Engineer: The target is a glutamyl/glutaminyl-tRNA synthetase class Ib catalytic domain-containing protein from Oomycota.

Target sequence: PTKGGPHGPYIQSQRLPIYKEHAEKLVECGHAYRCFCTPERLSNLRASQTRHGEATMYDRACLGLTEQEIAERVARGDAHTIRLKIPEGKTVVKDLLRGYVQFDHAGIDDQVLMKSDGYPTYHLANVIDDHAMEISHVIRGEEWLPSTPKHVILYKALGFQPPQFAHLGLLLNEDRTKLSKRQGDVAVEDF

Starting binder: MSDDDFKYVYDKDKPVEIKNPRIREIIRLIARALGPSALIFDLEEGFVSIASGKIKIRIYFDEQ

Structure prediction before any mutation:
């Protein structure tokens, strides 16, 4: 049935139209944009930023494309992702254990929402699925706190109510590299 | 939301096949705090979900 279990990836494939529809609506309303950057371009960008001591962040090259240029590339079948467009400003995350935590949007990367293979990233899928399941509270390890502001931004961009959050030190993974495995599934396309 | 939207529905007293003992302890503490109506209703590789009435808690974890 599935690579790690009978229905995990297959169930997600059955939900692909849902994720795609939401991602397309975000593009239409200006909360997301298409990115045609190749894996090679993104890898070179990351290497250059690391070499120069800069934060590794997508440079928004594709945000400058015109609607006509985008339409032409889509029509000819060019591979692309959909990225969340992080607005300017700040997000205050209310955490049940830590209180209010403020995040400056300047430090938040334009997260890939839909990968070029038509599958969503963890960030998009979890937000949509948690909303559909009417999740009221999300509990997770404290390593996920930095990702929380982009999830709040995404909830609001989708017109959803964010759940309440609690980030615990007790949920730390035995190997913190394993958390990045899920984020790493999009590292080549995302950043 | 109907029960048909959940992949699994579990009683809080049913064995939960989660290998991480800290996650099992957290699940048990949450279920006790929520009371006897608490149900585990969704269990996947990277999360577990527990409900009691309008409170629906999703706990994200590493399965290892």
């Amino acid at each position: 049935p599935t690579k790690g279990g009978p229905h995990g990836p297959y169930i997600q494939s059955q939900r692909l139209p849902i994720y795609k529809e939401h991602a397309e609506k975000l593009v239409e309303c200006g909360h997301a944009y298409r990115c045609f950057c190749t894996p090679e371009r993104l890898s070179n960008l990351r290497a250059s930023q690391t070499r120069h001591g800069e934060a590794t962040m997508y440079d928004r090259a594709c945000l400058g494309l015109t609607e006509q240029e985008i339409a032409e590339r889509v029509a000819r079948g060019d591979a692309h992702t959909i990225r969340l467009k992080i607005p300017e400003g700040k997000t205050v995350v209310k955490d049940l254990l830590r209180g209010y935590v403020q995040f400056d949007h300047a430090g938040i990367d334009d997260q890939v929402l839909m990968k070029s293979d038509g599958y969503p990233t963890y960030h998009l899928a979890n937000v949509i699925d948690d909303h559909a399941m009417e999740i009221s509270h999300v509990i997770r390890g404290e390593e996920w706190l930095p990702s929380t502001p982009k999830h709040v931004i995404l909830y609001k961009a989708l017109g959803f109510q964010p759940p309440q959050f609690a980030h615990l030190g007790l949920l730390l993974n035995e190997d913190r590299t394993k958390l990045s495995k899920r984020q790493g599934d999009v590292a080549v396309e995302d950043f | 939301m109907s029960d048909d939207d959940f992949k699994y529905v579990y009683d809080k007293d049913k064995p939960v096949e989660i290998k991480n003992p800290r996650i099992r302890e957290i699940i048990r503490l949450i279920a006790r705090a929520l009371g006897p109506s608490a149900l585990i209703f969704d269990l996947e590789e990277g999360f577990v979900s527990i409900a009691s009435g309008k409170i629906k808690i999703r706990i994200y974890f590493d399965e290892q």

Analyst: All structures and effects on binding here are a model's predictions, not measurements.

Engineer: With S49->I + K54->D + I55->Q + I57->V in the binder, is binding tightened or loosened?

Analyst: Loosened, by the look of the prediction. I49 gains contact with target M133 and I135, Q55 rests against target H137, and V57 keeps the isoleucine's partners, H137 and I139. But the binder shifts, and its K56 loses a salt bridge to target E134, which may outweigh the gains. The starting design remains the template.

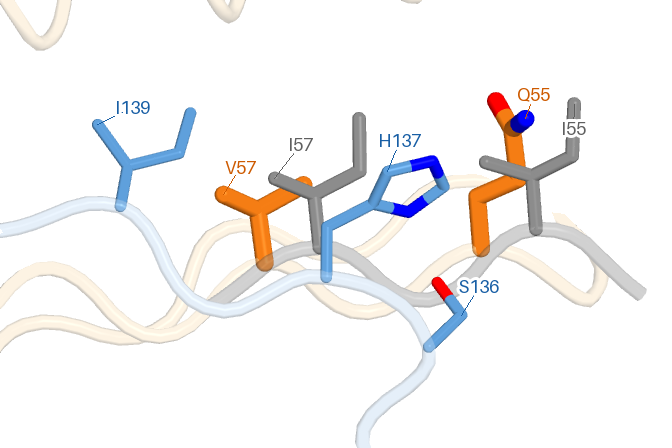
I57->V and I55->Q by target S136, H137 and I139, with old side chains gray, new ones orange and target residues blue. These views use one predicted model apiece and draw its polar contacts as dashes; the text goes by what most predictions agree on, which may be fewer bonds.

Engineer: Does I26->V + I57->V make this a weaker binder?

Analyst: No, predicted binding is about unchanged. Helix position 26 trades target L171 for L168, and strand position 57 still meets H137 and I139. Valine keeps the branched, nonpolar character, which seems enough. The template stays.

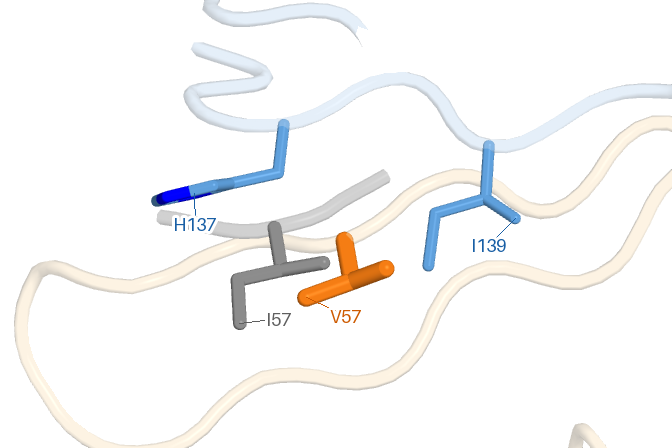
I57->V beside target H137 and I139.

Engineer: Does F41->L + K56->R + Y60->M improve or spoil binding?

Analyst: It is predicted to spoil it badly. On the strand that pairs with the target, binder Y60 lay against N126, V138 and R140 and hydrogen-bonded to D130. Methionine has no hydroxyl for that bond, and contacts Y122, R140 and W144. R56 swaps the E134 salt bridge for a hydrogen bond to the target's M133 backbone, and L41 loses a light touch on I135. The backbone pairing survives, so the side chains probably matter too.

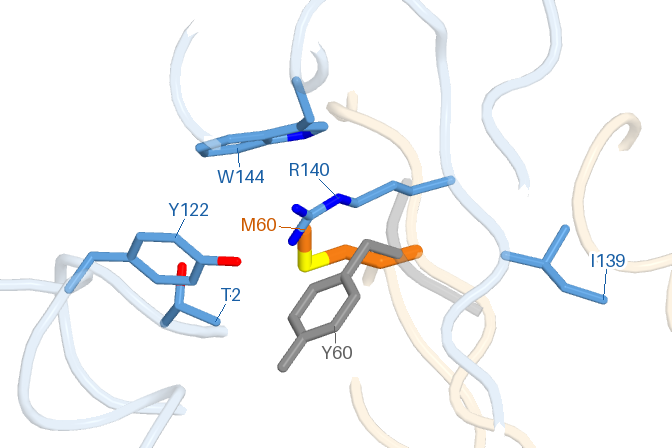
Y60->M near target Y122, R140 and W144, with the old binder laid onto the new pose.

Engineer: With F6->L + D11->N + I23->V + I26->V, is binding tighter or looser?

Analyst: Seemingly neither, in the model. Binder positions 6 and 11 make no lasting contact either way. Both helix isoleucines leaned on target L171; now V23 is free and V26 meets L168. The L171 contact looks dispensable, and the template is unchanged.

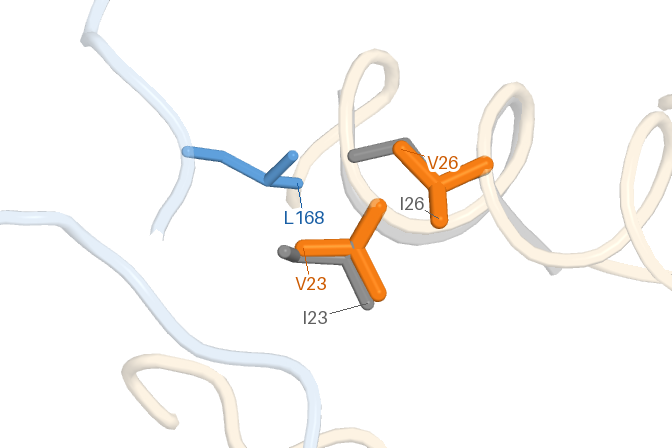
I26->V and I23->V with target L168, the old binder laid onto the new pose.

Engineer: Does I57->T + Q64->K weaken the binder?

Analyst: Yes, it is predicted to be weaker. Position 64 stays clear of the target. T57 still meets target H137 and I139, but brings a hydroxyl against the greasy I139. Since the similarly sized valine seemed tolerable, polarity is the likelier problem.

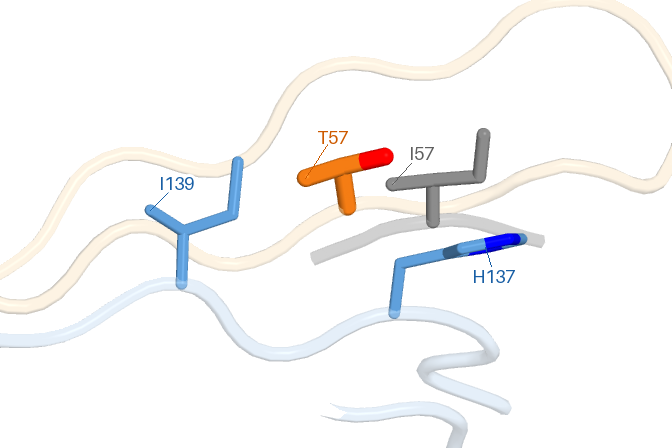
I57->T beside target H137 and I139.

Engineer: Does M1->F + R22->K + Y60->W + D62->E help or harm binding?

Analyst: The prediction is much worse, and the model cannot place the binder reliably. In the template, M1 is free, R22 grazes target L170 and D62 touches K178. Tryptophan is bulkier than Y60 and lacks the hydroxyl to offer target D130, making it a suspect, though it isn't tested alone.

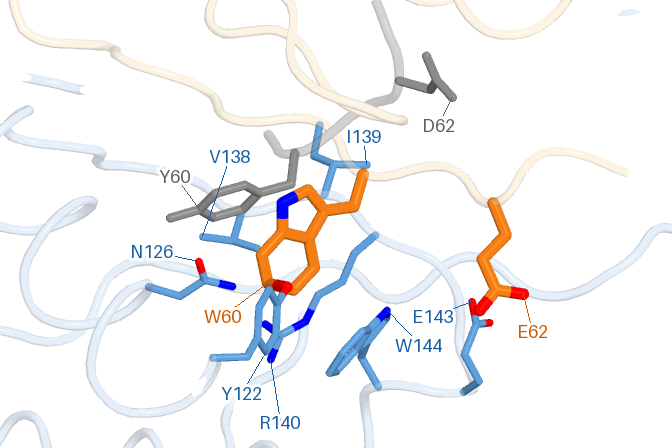
Y60->W and D62->E with target N126, V138, R140 and E143.

Engineer: With R58->F + Y60->S, does binding tighten or loosen?

Analyst: It is expected to loosen greatly, with no dependable placement. Binder R58 formed a salt bridge with target D130, which phenylalanine cannot do, and serine is probably too short to stand in for Y60. Both of D130's partners go at once.

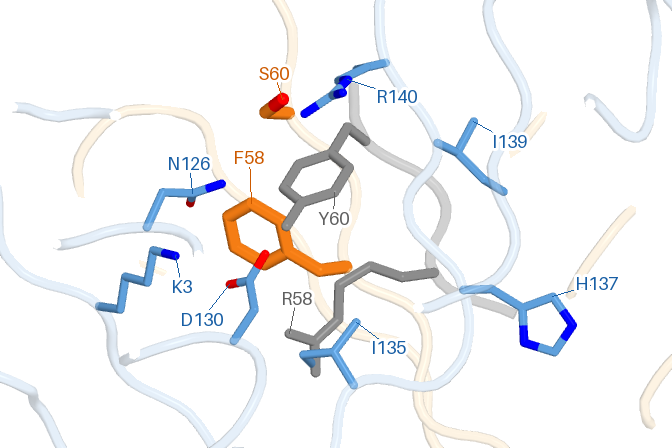
R58->F and Y60->S around target N126, D130 and I135.

Engineer: Is the binder weaker with R22->H + K54->Y + R58->N + D62->N?

Analyst: Yes, far weaker by prediction, and its position is uncertain. R22, K54 and D62 had only peripheral contacts. Asparagine lacks the charge and reach R58 used on target D130 and I135, so that loss plausibly hurts even with Y60 present. The starting design is still the template.

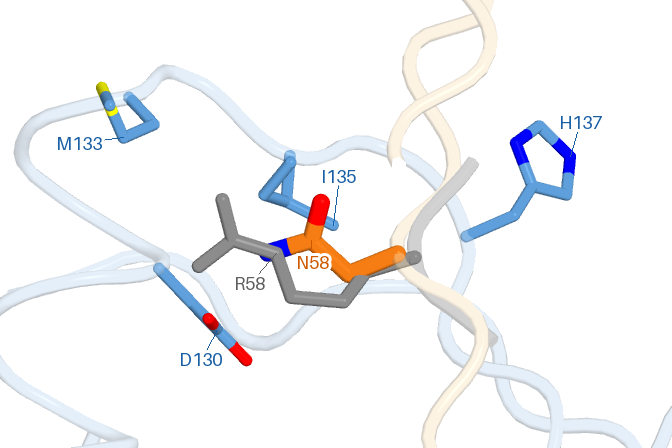
R58->N near target D130 and I135, with the variant laid onto the earlier design's pose.

Engineer: Does R22->N + E45->P improve or spoil binding?

Analyst: The model says it improves it. Where R22 only brushed target L170, the short amide of N22 hydrogen-bonds to the backbone of N173. Loop residue P45 now skims target Y10, and binder F47 settles against it, though D62 leaves K178. Either change could be responsible. This becomes the template.

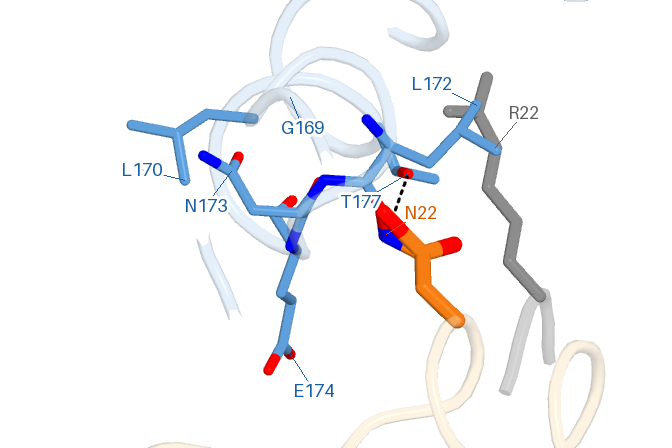
R22->N by target L170, L172 and N173.

Engineer: With D11->F + I57->V + D62->P, is binding tightened or loosened?

Analyst: Tightened, going by the prediction. In the template, binder D62 sits near target E143, two negative charges together. Proline removes that pairing and lightly touches target P6, which may explain the gain. F11 makes no steady contact and V57 keeps its partners, while binder F41 closes on I135 and F47 leaves Y10. All three changes join the template.

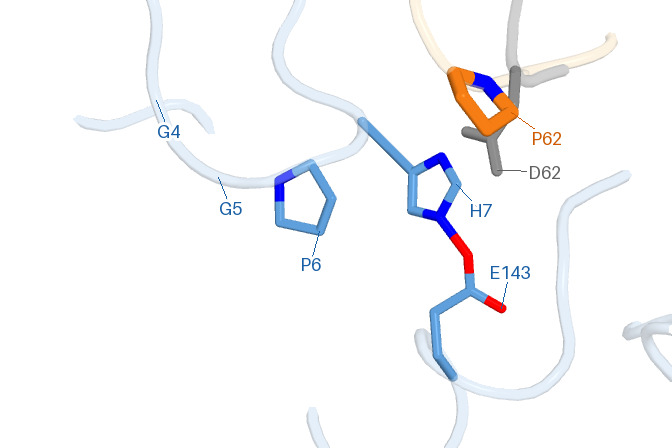
D62->P near target P6, H7 and E143.

Engineer: Does K54->Y + I55->V make it a weaker binder?

Analyst: Yes, weaker in the model. Position 54 just grazes target S136 either way. I55 rested on target H137, which the shorter valine hardly reaches, and binder Y60 loses its packing against D130 as the binder shifts. Those looser fits may be the cost, so the template stays.

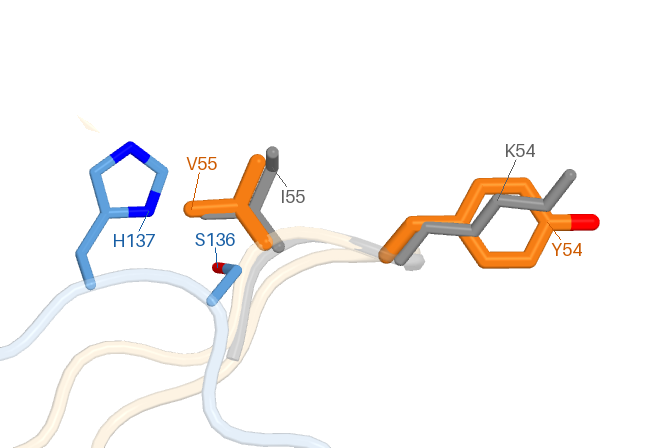
I55->V and K54->Y beside target S136 and H137.

Engineer: Does L29->Y + I30->V help or harm binding?

Analyst: It seems to do neither in the prediction. Y29 reaches target G184, where leucine touched nothing, and position 30 moves from target I139 to F191, joined by binder L34, I55 and V57. The contacts don't explain why this added surface brings no gain. Neither change is kept.

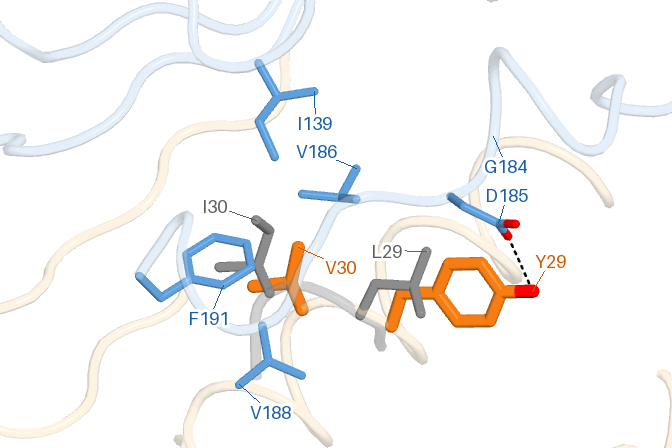
L29->Y and I30->V with target I139, G184 and F191.

Engineer: With I26->T + I30->L + K56->F, is binding tighter or looser?

Analyst: Much looser, the model suggests, with no trustworthy arrangement. Phenylalanine cannot replace K56's salt bridge to target E134, threonine adds polarity where I26 met L168, and leucine reshapes the side chain that met I139. Any of these could contribute.

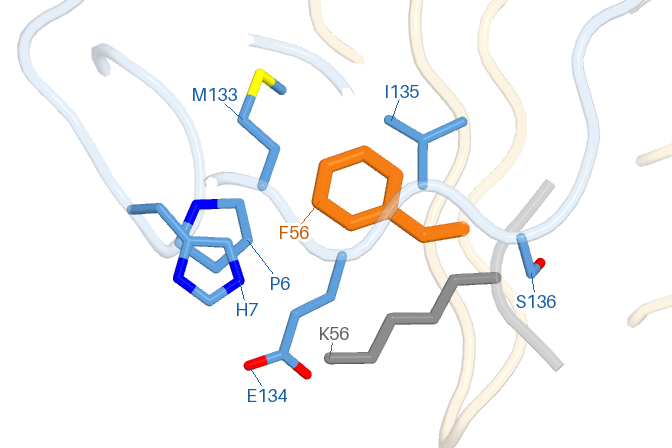
K56->F near target M133, E134 and I135.

Engineer: Does N22->H + R28->K + P45->H + P62->G weaken the binder?

Analyst: Yes, the predicted drop is large, and the binder has no settled position. The old contacts explain little: R28 had none, N22 by now only brushed target E174 and K178, and the prolines grazed Y10 and P6. Replacing two rigid prolines might let the binder's loops move too freely.

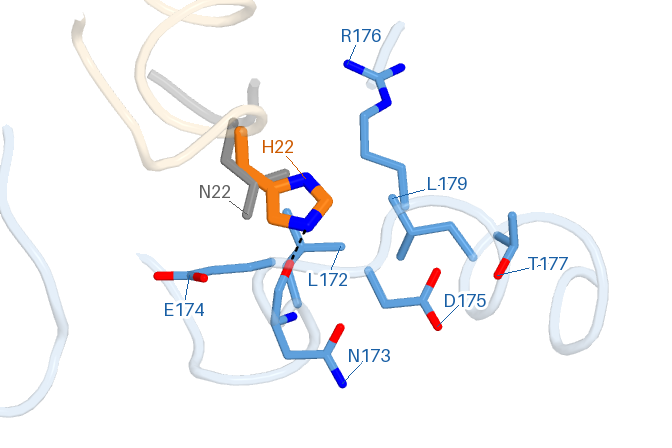
N22->H by target N173, E174 and D175.

Engineer: Does R32->A + Y60->D improve or spoil binding?

Analyst: It is expected to spoil it severely, again without a reliable placement. Binder R32 had no lasting contact. Aspartate gives up Y60's ring against target N126 and V138 and would put a negative charge near D130, so it is the likelier cause. The template stands.

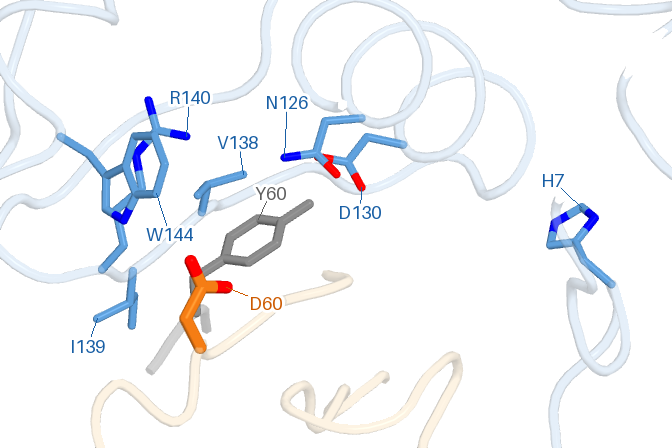
Y60->D near target N126, D130 and V138.

Engineer: With I26->V + I30->V + L39->E + E63->A, is binding tightened or loosened?

Analyst: Tightened, by the look of the model. V26 keeps target L168, V30 eases away from I139, position 39 stays off the target, and A63 drops the glutamate's faint contacts with P6 and G8. The binder shifts, but these contacts don't account for the gain. This becomes the template.

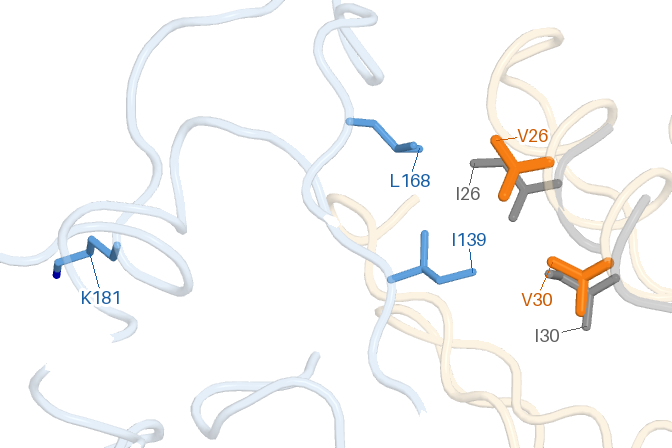
I26->V and I30->V with target I139 and L168.

Engineer: Which design is best overall, and what does this target want?

Analyst: That last variant, with a confidently modelled interface and predicted binding far better than at the start. It carries D11->F + R22->N + I26->V + I30->V + L39->E + E45->P + I57->V + D62->P + E63->A.

Final binder: MSDDDFKYVYFKDKPVEIKNPNIREVIRLVARALGPSAEIFDLEPGFVSIASGKIKVRIYFPAQ

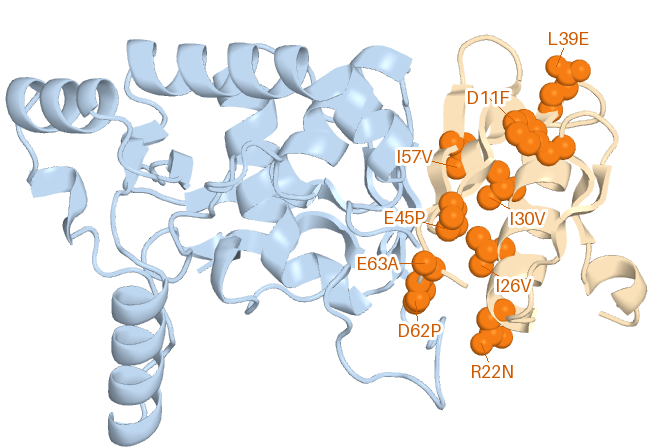
The final complex, target pale blue and binder pale orange, with side chains that differ from the start as orange spheres.

The predictions favor a binder strand whose backbone, at positions 56, 58 and 60, pairs with target S136, H137 and I139. They favor lysine at 56 for target E134, arginine at 58 for D130, and tyrosine at 60 to bond with D130 and cover N126 and V138. Every variant replacing one of these fares far worse, though always alongside other changes.

Nonpolar side chains fill in around them: binder I55 on target H137, isoleucine or valine at 57 on H137 and I139, I59 on I139, F41 on M133 and I135, and V26 on L168. At the edge, binder N20 hydrogen-bonds to the target's L172 backbone and P62 rests on N173. The predictions lean toward keeping N22 and the prolines at 45 and 62, and away from a polar residue at 57, a shorter one at 55, or acids facing target D130 or E143.